# Reading a minibinder's interface with an alpha/beta hydrolase

The surface this binder covers runs along an exposed strand at the target's N-terminus, across the neighbouring loops and onto several helices. It offers backbone groups for hydrogen bonding, hydrophobic patches and scattered charges. The target is an alpha/beta hydrolase family protein from Nonomuraea fuscirosea, and the sequence here may be one domain of it.

Target sequence: MRSLTAVSVPHLGAFAEALRTDPVQQEASTYMDVFRQPAPGPENMMLASGPPKLPGVDPAKCAEYFRRLSRPGALTGVLNWYRANDFEGYEQRVAVPTLFIASTKDPMVAPSGVRATKNRVTGPYRLENLDGLGHFIPEEAPDLTSRLLLRHLASVPS

Starting minibinder, 63 residues: SKIRMAVPFVNEDKELLFAVLVGDKVVVYRPDGEKVATDDDDDDLFTLSALTGSYLVAVDDDD

Co-folded model of the target and the binder:
């Protein structure tokens, strides 16, 4: 792994710290309590709800995401990541060149987790904290996301 | 170097790792970029992450 780009989601250690200490992150993360419930309850509820309305994401793309998640085992695979992840022990720092693309209006990520991510990178680090975007940054600003990624890749030594 | 989707996770020893789908295999990296494992596919894990673009890594394509 030569470099890392995190989009929307902070370093998981910084996120875990925000989840423990920041009421904004705690409120934003209450949905995880539902995702952590035993299979198949959450899966059946989410499939019965139909395609999600993802802010900034075209409804046709939301329907495609739902179709993929409706495949046997797909949604359980995703939810098992939340079930297995207690957000404990994420102390290790990232040593490769790292770009973090964040959004100031992301309803899922508190500003404290965004600010704390720099403390979890020992290699070259850049934060691009985009004003006025939501959680789905590549969908909301595809051209800007691509430019930032390509600039980051060009800056990584061969 | 190729751009790949990555899923961060913590193993049973409380180590932060990055799972990367490379063809039909899962390649696991440390935060220092060192490759530490290769396993058979678990591409259902990557379905939502791959679609949302949460983490992107630049990796060499060597098997």
């Amino acid at each position: 792994m030569r470099s890392l780009t995190a989009v929307s989601v902070p370093h998981l250690g910084a996120f875990a710290e925000a989840l423990r200490t920041d009421p904004v992150q705690q409120e934003a993360s209450t949905y995880m309590d539902v995702f952590r419930q035993p299979a198949p309850g959450p899966e059946n509820m989410m499939l019965a709800s139909g395609p999600p309305k993802l802010p900034g994401v075209d409804p046709a793309k939301c329907a495609e995401y739902f179709r993929r998640l409706s495949r046997p085992g797909a949604l359980t695979g995703v939810l098992n990541w939340y079930r297995a992840n207690d957000f404990e022990g994420y102390e290790q720092r990232v040593a490769v060149p790292t770009l973090f693309i964040a959004s100031t209006k992301d309803p899922m990520v508190a500003p404290s987790g965004v600010r704390a991510t720099k403390n979890r990178v020992t290699g070259p680090y850049r934060l691009e904290n985009l004003d006025g975007l939501g959680h789905f940054i590549p969908e909301e600003a595809p051209d800007l996301t691509s430019r930032l990624l390509l600039r980051h890749l060009a800056s990584v030594p061969s | 170097s190729k751009i790949r989707m990555a899923v961060p996770f913590v193993n049973e020893d409380k180590e932060l790792l990055f799972a990367v789908l490379v063809g039909d295999k899962v390649v696991v990296y440390r935060p220092d970029g060192e490759k530490v494992a290769t396993d058979d596919d678990d591409d259902d894990l990557f379905t939502l992450s791959a679609l949302t673009g949460s983490y992107l890594v630049a990796v060499d394509d060597d098997d």

All structures and binding outcomes here come from computation rather than measurement. Each variant is compared with the parent, meaning the best design so far, and its edits carry forward only if it becomes the new parent.

## Around the target's N-terminus

Q: Consider F18V+L56V. Does it raise, lower or preserve binding to the target?

A: It lowers predicted binding. In the parent, binder F18 in strand 2 rests against target M1 and L4. Binder L56 in strand 5 pairs its backbone with target T5 and touches target L149. The variant cannot be placed reliably on the target. Valine is shorter than either residue, so lost packing is plausible, but neither edit can be blamed alone.

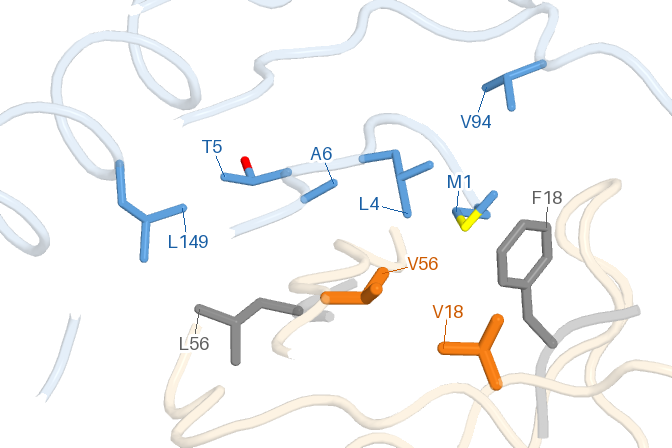
F18V and L56V near target M1, L4, T5 and L149, with old side chains in gray, new ones in orange and target residues in blue. In every panel, a dashed line is a polar contact in that particular model; the discussion ignores those that don't recur across predictions.

Q: Suppose Y29W is introduced. What happens to binding?

A: Predicted binding decreases. Binder Y29, in strand 3, lies against target M1, and with tryptophan there the binding arrangement becomes uncertain. Both residues are aromatic, so the larger ring may simply fit less well.

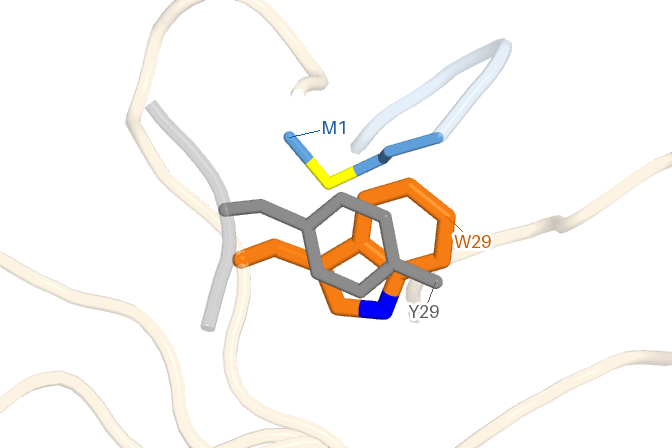
Y29W beside target M1.

Q: Does S1M compromise recognition of the target?

A: No, predicted recognition improves, and this variant becomes the parent. The binder's first residue trades a hydrogen bond to target R2 for packing against it. Arginine has a long hydrocarbon stem, which may suit methionine.

Distant contacts also move. Binder V10 gains target G89, binder L16 leaves target H11 and Q92 for Y90, and binder Y55 adds a hydrogen bond to the backbone of target L12. Binder K14 loses its salt bridge to target D86. The benefit may therefore not be wholly local.

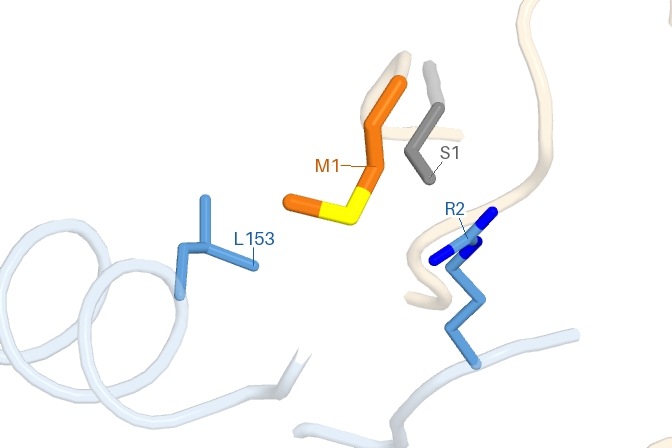
S1M with target R2 and L153.

## The binder's loops and neighbouring strands

Q: Consider D44F+L56S+D60Q. Is binding raised, lowered or preserved?

A: It is predicted to fall sharply. In the parent, the binder's loop residue D44 touches target A74, its L56 pairs with the backbone of target T5, and its D60 forms a salt bridge with target R2. No dependable complex emerges for the variant. Glutamine removes a complementary charge, serine gives up hydrophobic bulk, and phenylalanine puts a large ring in an acidic loop. Any of these could contribute.

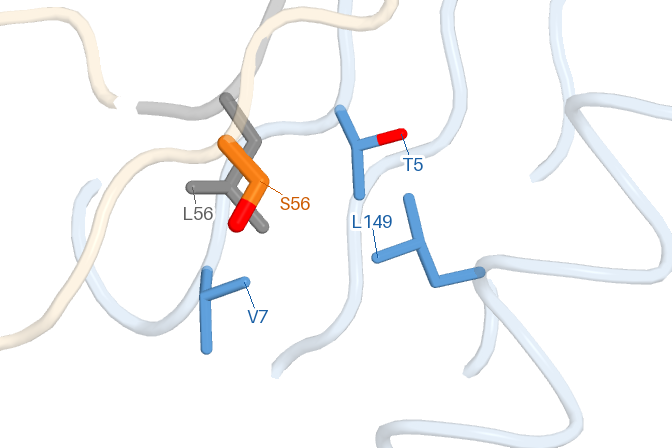
L56S with target T5, V7 and L149.

Q: What happens to binding if G33W is introduced?

A: Modelled binding decreases greatly. Binder G33 sits in a loop whose backbone hydrogen bonds to that of target M1, and the variant has no convincing placement. Glycine allows close approach and unusual backbone angles, either of which tryptophan could prevent.

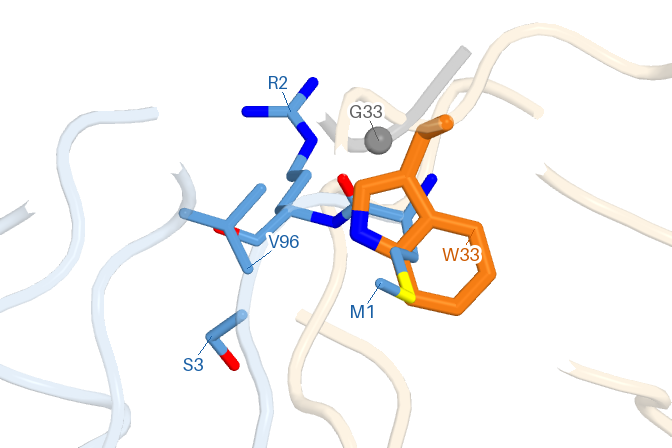
G33W, with the variant laid onto the parent's pose, near target M1, R2, S3 and V96.

Q: Does M1K+P8K+R30E compromise recognition?

A: Yes, predicted recognition suffers badly. In the parent, binder M1 lies against target R2, binder P8 in strand 1 meets target L12, and binder R30 only grazes target M1. The variant's position is unresolved. Lysine beside an arginine invites repulsion, and lysine beside a leucine brings charge to a hydrophobic contact, although the edits' effects cannot be separated.

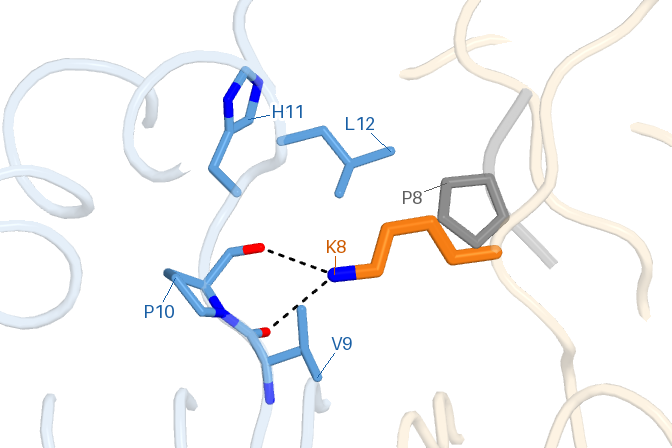
P8K beside target V9, P10, H11 and L12.

## Along the paired strands

Q: Take V10L+L56M. Does it raise, lower or preserve binding?

A: It lowers computed binding. Binder L10, in strand 1, keeps valine's contacts with target G89 and Y90. Binder M56 touches target L4 but lacks the parent's backbone hydrogen bond to target T5. Disturbed strand pairing is a reasonable explanation, and a salt bridge gained between binder D44 and target R71 apparently does not compensate.

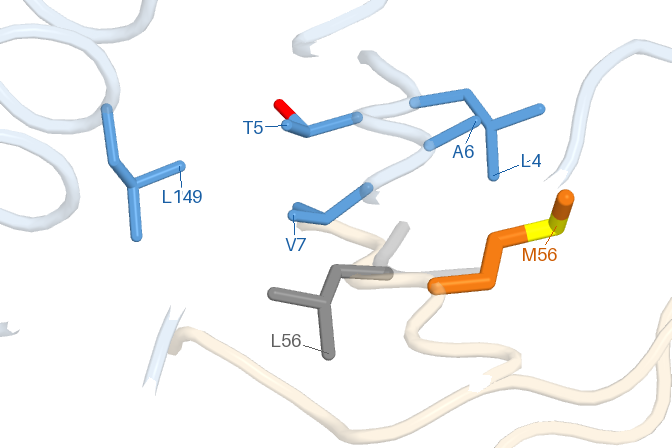
L56M with target L4, T5, A6, V7 and L149.

Q: Suppose the edit is Y55L. What happens to binding?

A: Binding is expected to decrease. Binder Y55, in strand 5, spreads its ring over target L4, A6 and V9 while hydrogen bonding to the backbone of target P10 and L12. The leucine variant yields no trustworthy complex. Leucine is hydrophobic too, but probably cannot replace tyrosine's reach and polar tip.

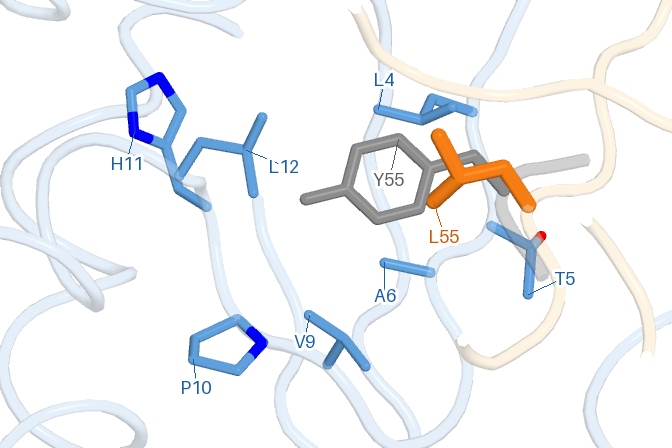
Y55L among target L4, A6, V9, P10 and L12.

## The flanks of the interface

Q: Does L51F+V59K+D60H compromise recognition of the target?

A: Yes, recognition is predicted to weaken. Binder L51, in the helix, sits against target Y65 and L69, whereas F51 here only brushes target F136. Binder K59 gives up valine's packing on target M1, and binder H60 loses the salt bridge to target R2.

Elsewhere, binder K14 regains target D86 and binder L16 moves to target H11 and L12, while binder Y55 loses its bond to target L12. With contacts thinning at every edited site, no single edit explains the result.

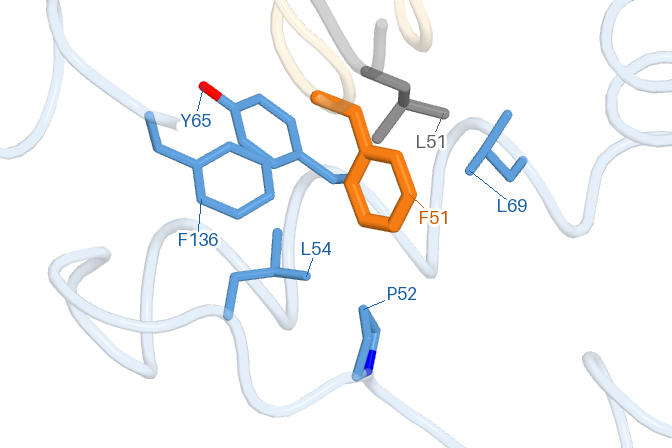
L51F with target P52, L54, Y65, L69 and F136.

Q: Consider K14Y. Does binding rise, fall or hold?

A: Predicted binding holds about level, and the parent stays. Binder K14, in strand 2, makes a backbone hydrogen bond with target Q92, while tyrosine only skims target G89 and Q92. This position seems to contribute little in this parent.

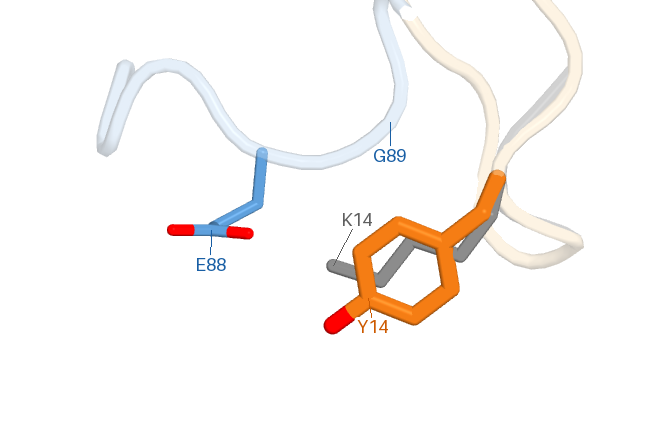
K14Y near target E88 and G89.

Q: What happens to binding with I3L+L56V?

A: Predicted binding increases, and both edits pass into the new parent. Binder L3, in strand 1, keeps isoleucine's contact with target L153. Binder V56 retains the backbone bond to target T5 and adds packing against target L149. Binder M1 also reaches target V156, binder K14 recovers target D86 and binder L16 recovers target H11, although binder V10 loses target G89 and binder Y55 its bond to target L12.

Valine's preference for strands may help. Still, L56V was also part of the unsuccessful F18V+L56V, which casts suspicion on F18V without proving it responsible.

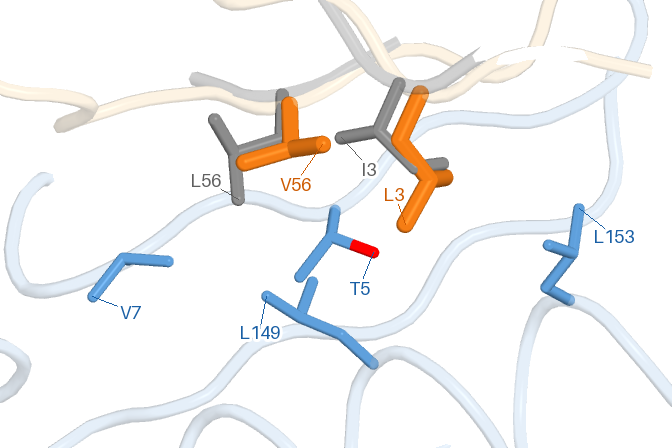
I3L and L56V with target T5, V7, L149 and L153.

## Strand 5 and the adjoining helix

Q: Does Y55K compromise recognition?

A: Yes, the predicted loss is large. In this parent, binder Y55 covers target L4, A6 and V9 and hydrogen bonds to the backbone of target V9 and P10. With lysine, no reliable arrangement is found. A flexible, charged chain is probably a poor substitute for a ring on this hydrophobic patch.

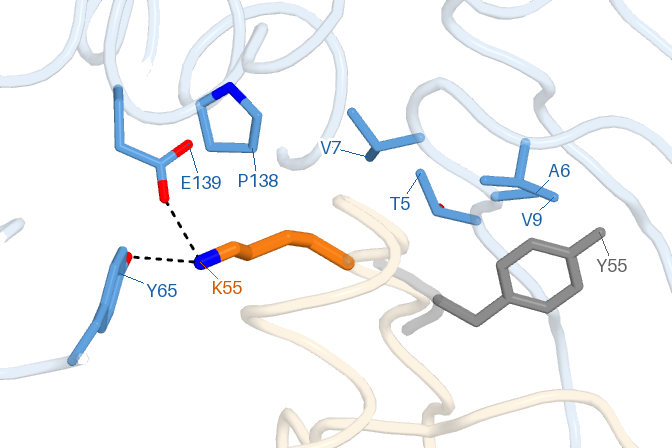
Y55K with target A6, V7, V9, Y65, P138 and E139.

Q: Consider S54R. Does it raise, lower or preserve binding?

A: It raises predicted binding, and the variant becomes the parent. Binder S54, in strand 5, pairs with the backbone of target V7. Arginine gives up that bond but lies against target P138 and forms a salt bridge with target E139. Its length and positive charge appear to let it use an acidic site beyond serine's reach.

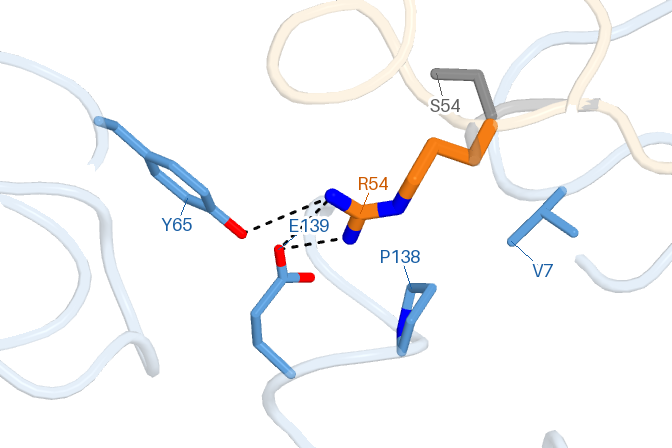
S54R with target V7, Y65, P138 and E139.

Q: Suppose Y55L is introduced into this parent. What happens to binding?

A: Computed binding drops steeply. Binder L55 still touches target L4 and A6, but loses tyrosine's packing on target V9 and its hydrogen bonds to the backbone of target V9 and P10. Binder R54 shifts from target P138 toward V7, and binder L16 and V59 lose target L12 and M1, respectively. Leucine seems to cover only the near part of the site.

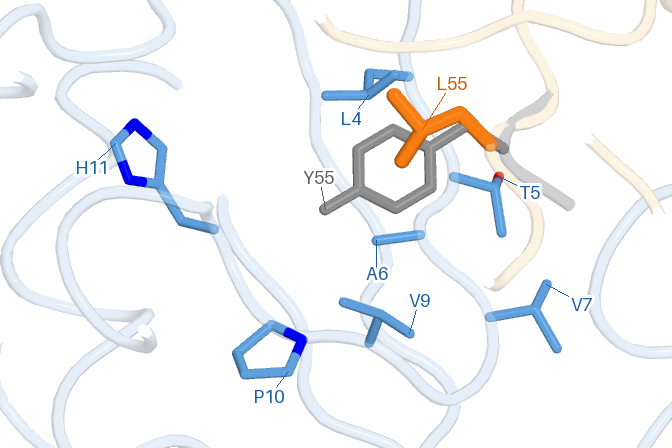
Y55L beside target L4, A6, V7, V9 and P10.

Q: Does E15K+F46L+Y55W compromise recognition of the target?

A: Yes, modelled recognition declines. Binder positions 15 and 46 make only glancing contact with target Q92 and R68, respectively, both before and after. Binder W55 covers target L4, A6, V9 and now L12, but lacks tyrosine's hydrogen bonds, and binder L16 loses target H11 and L12. This suggests that aromatic bulk cannot replace the hydroxyl, though the other edits may contribute.

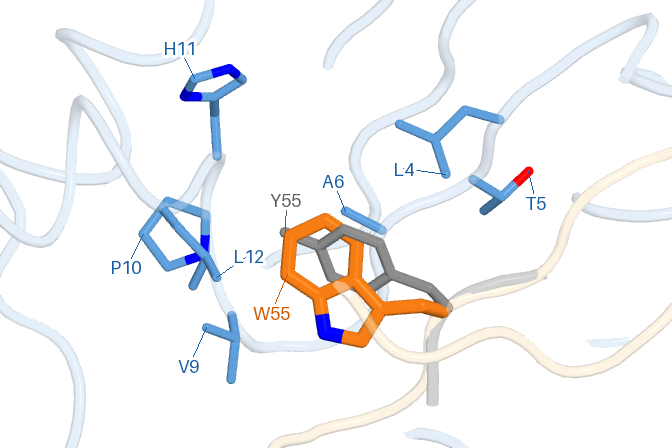
Y55W among target L4, A6, V9, P10, H11 and L12.

Q: Take V57F. Is binding raised, lowered or preserved?

A: It is lowered in the prediction. Binder V57, in strand 5, touches target M1. With phenylalanine the binder shifts, and F57 pairs with the backbone of target T5 and meets target V7 and L149, roughly the role position 56 had. New contacts appear, including a salt bridge from binder D44 to target R71, but binder M1 loses target R2 and L153, and binder P8 loses its hydrogen bond to target W81. The ring may be too large for the original strand alignment.

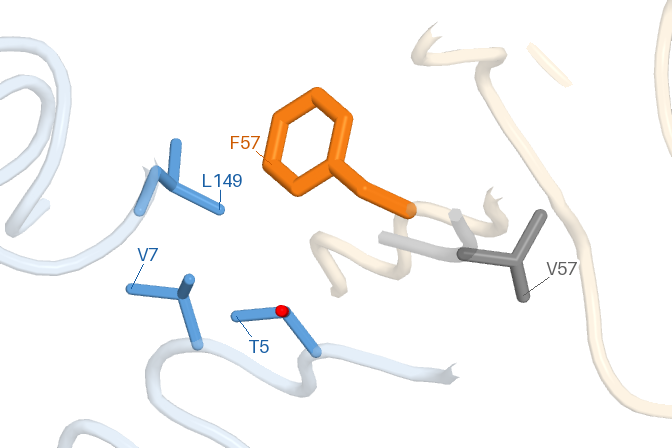
V57F, with the parent laid onto the new pose, near target T5, V7 and L149.

Q: What happens to binding with V20A+L51F+V56Y?

A: Predicted binding increases greatly, and these edits are kept. In the parent, binder L51 touches target V78. F51 keeps that contact, adds target L54, Y65 and L69, and makes a backbone hydrogen bond with target Y82. Binder Y56 preserves the contacts with target T5 and L149 and adds V7. Binder position 20, in strand 2, has no persistent target contact either way. Binder P31 also gains target Q92, and binder D44 forms a salt bridge with target R68.

Fuller hydrophobic packing is a likely explanation, but no edit is isolated. L51F failed to make these contacts alongside V59K+D60H in an earlier parent, so its fit seems to depend on context.

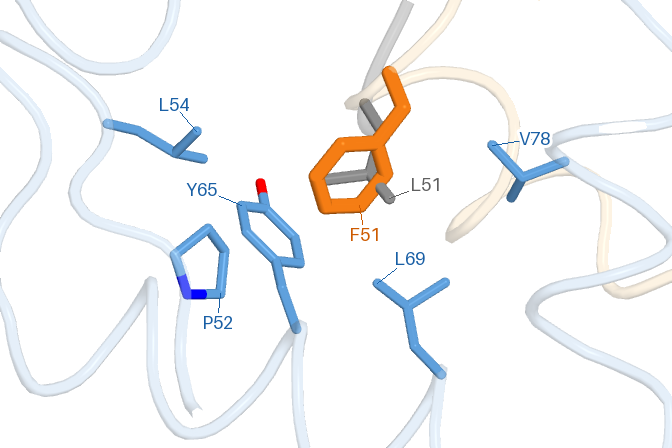
L51F with target P52, L54, Y65, L69 and V78.

## The whole interface

The best design carries S1M+I3L+V20A+L51F+S54R+L56Y relative to the start. It is predicted to bind far better, with a confidently modelled interface.

Final sequence: MKLRMAVPFVNEDKELLFAALVGDKVVVYRPDGEKVATDDDDDDLFTLSAFTGRYYVAVDDDD

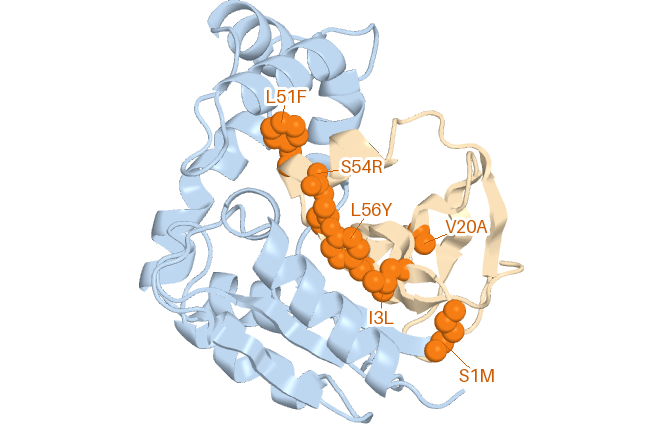
The final complex, with the target in pale blue, the binder in pale orange and side chains that differ from the start as orange spheres.

The predictions favor a binder that pairs its backbone with the target's N-terminal strand, with binder position 56 against target T5 and binder A58 against target R2 and S3. Tyrosine at binder position 55 is the clearest side-chain preference, combining a ring for the hydrophobic patch with a hydroxyl for the target's backbone. Single edits also support methionine at binder position 1 and arginine at 54, facing target E139. The best combination puts leucine at binder position 3 near target L153, tyrosine at 56 against target V7 and L149, and phenylalanine at 51 among target L54, Y65, L69 and V78.

The predictions argue against replacing binder Y55 or putting larger rings at binder positions 29, 33 and 57. Less certainly, because those edits came in groups, they also favor keeping binder P8, F18 and V59 nonpolar and their present size, and binder D60 acidic beside target R2.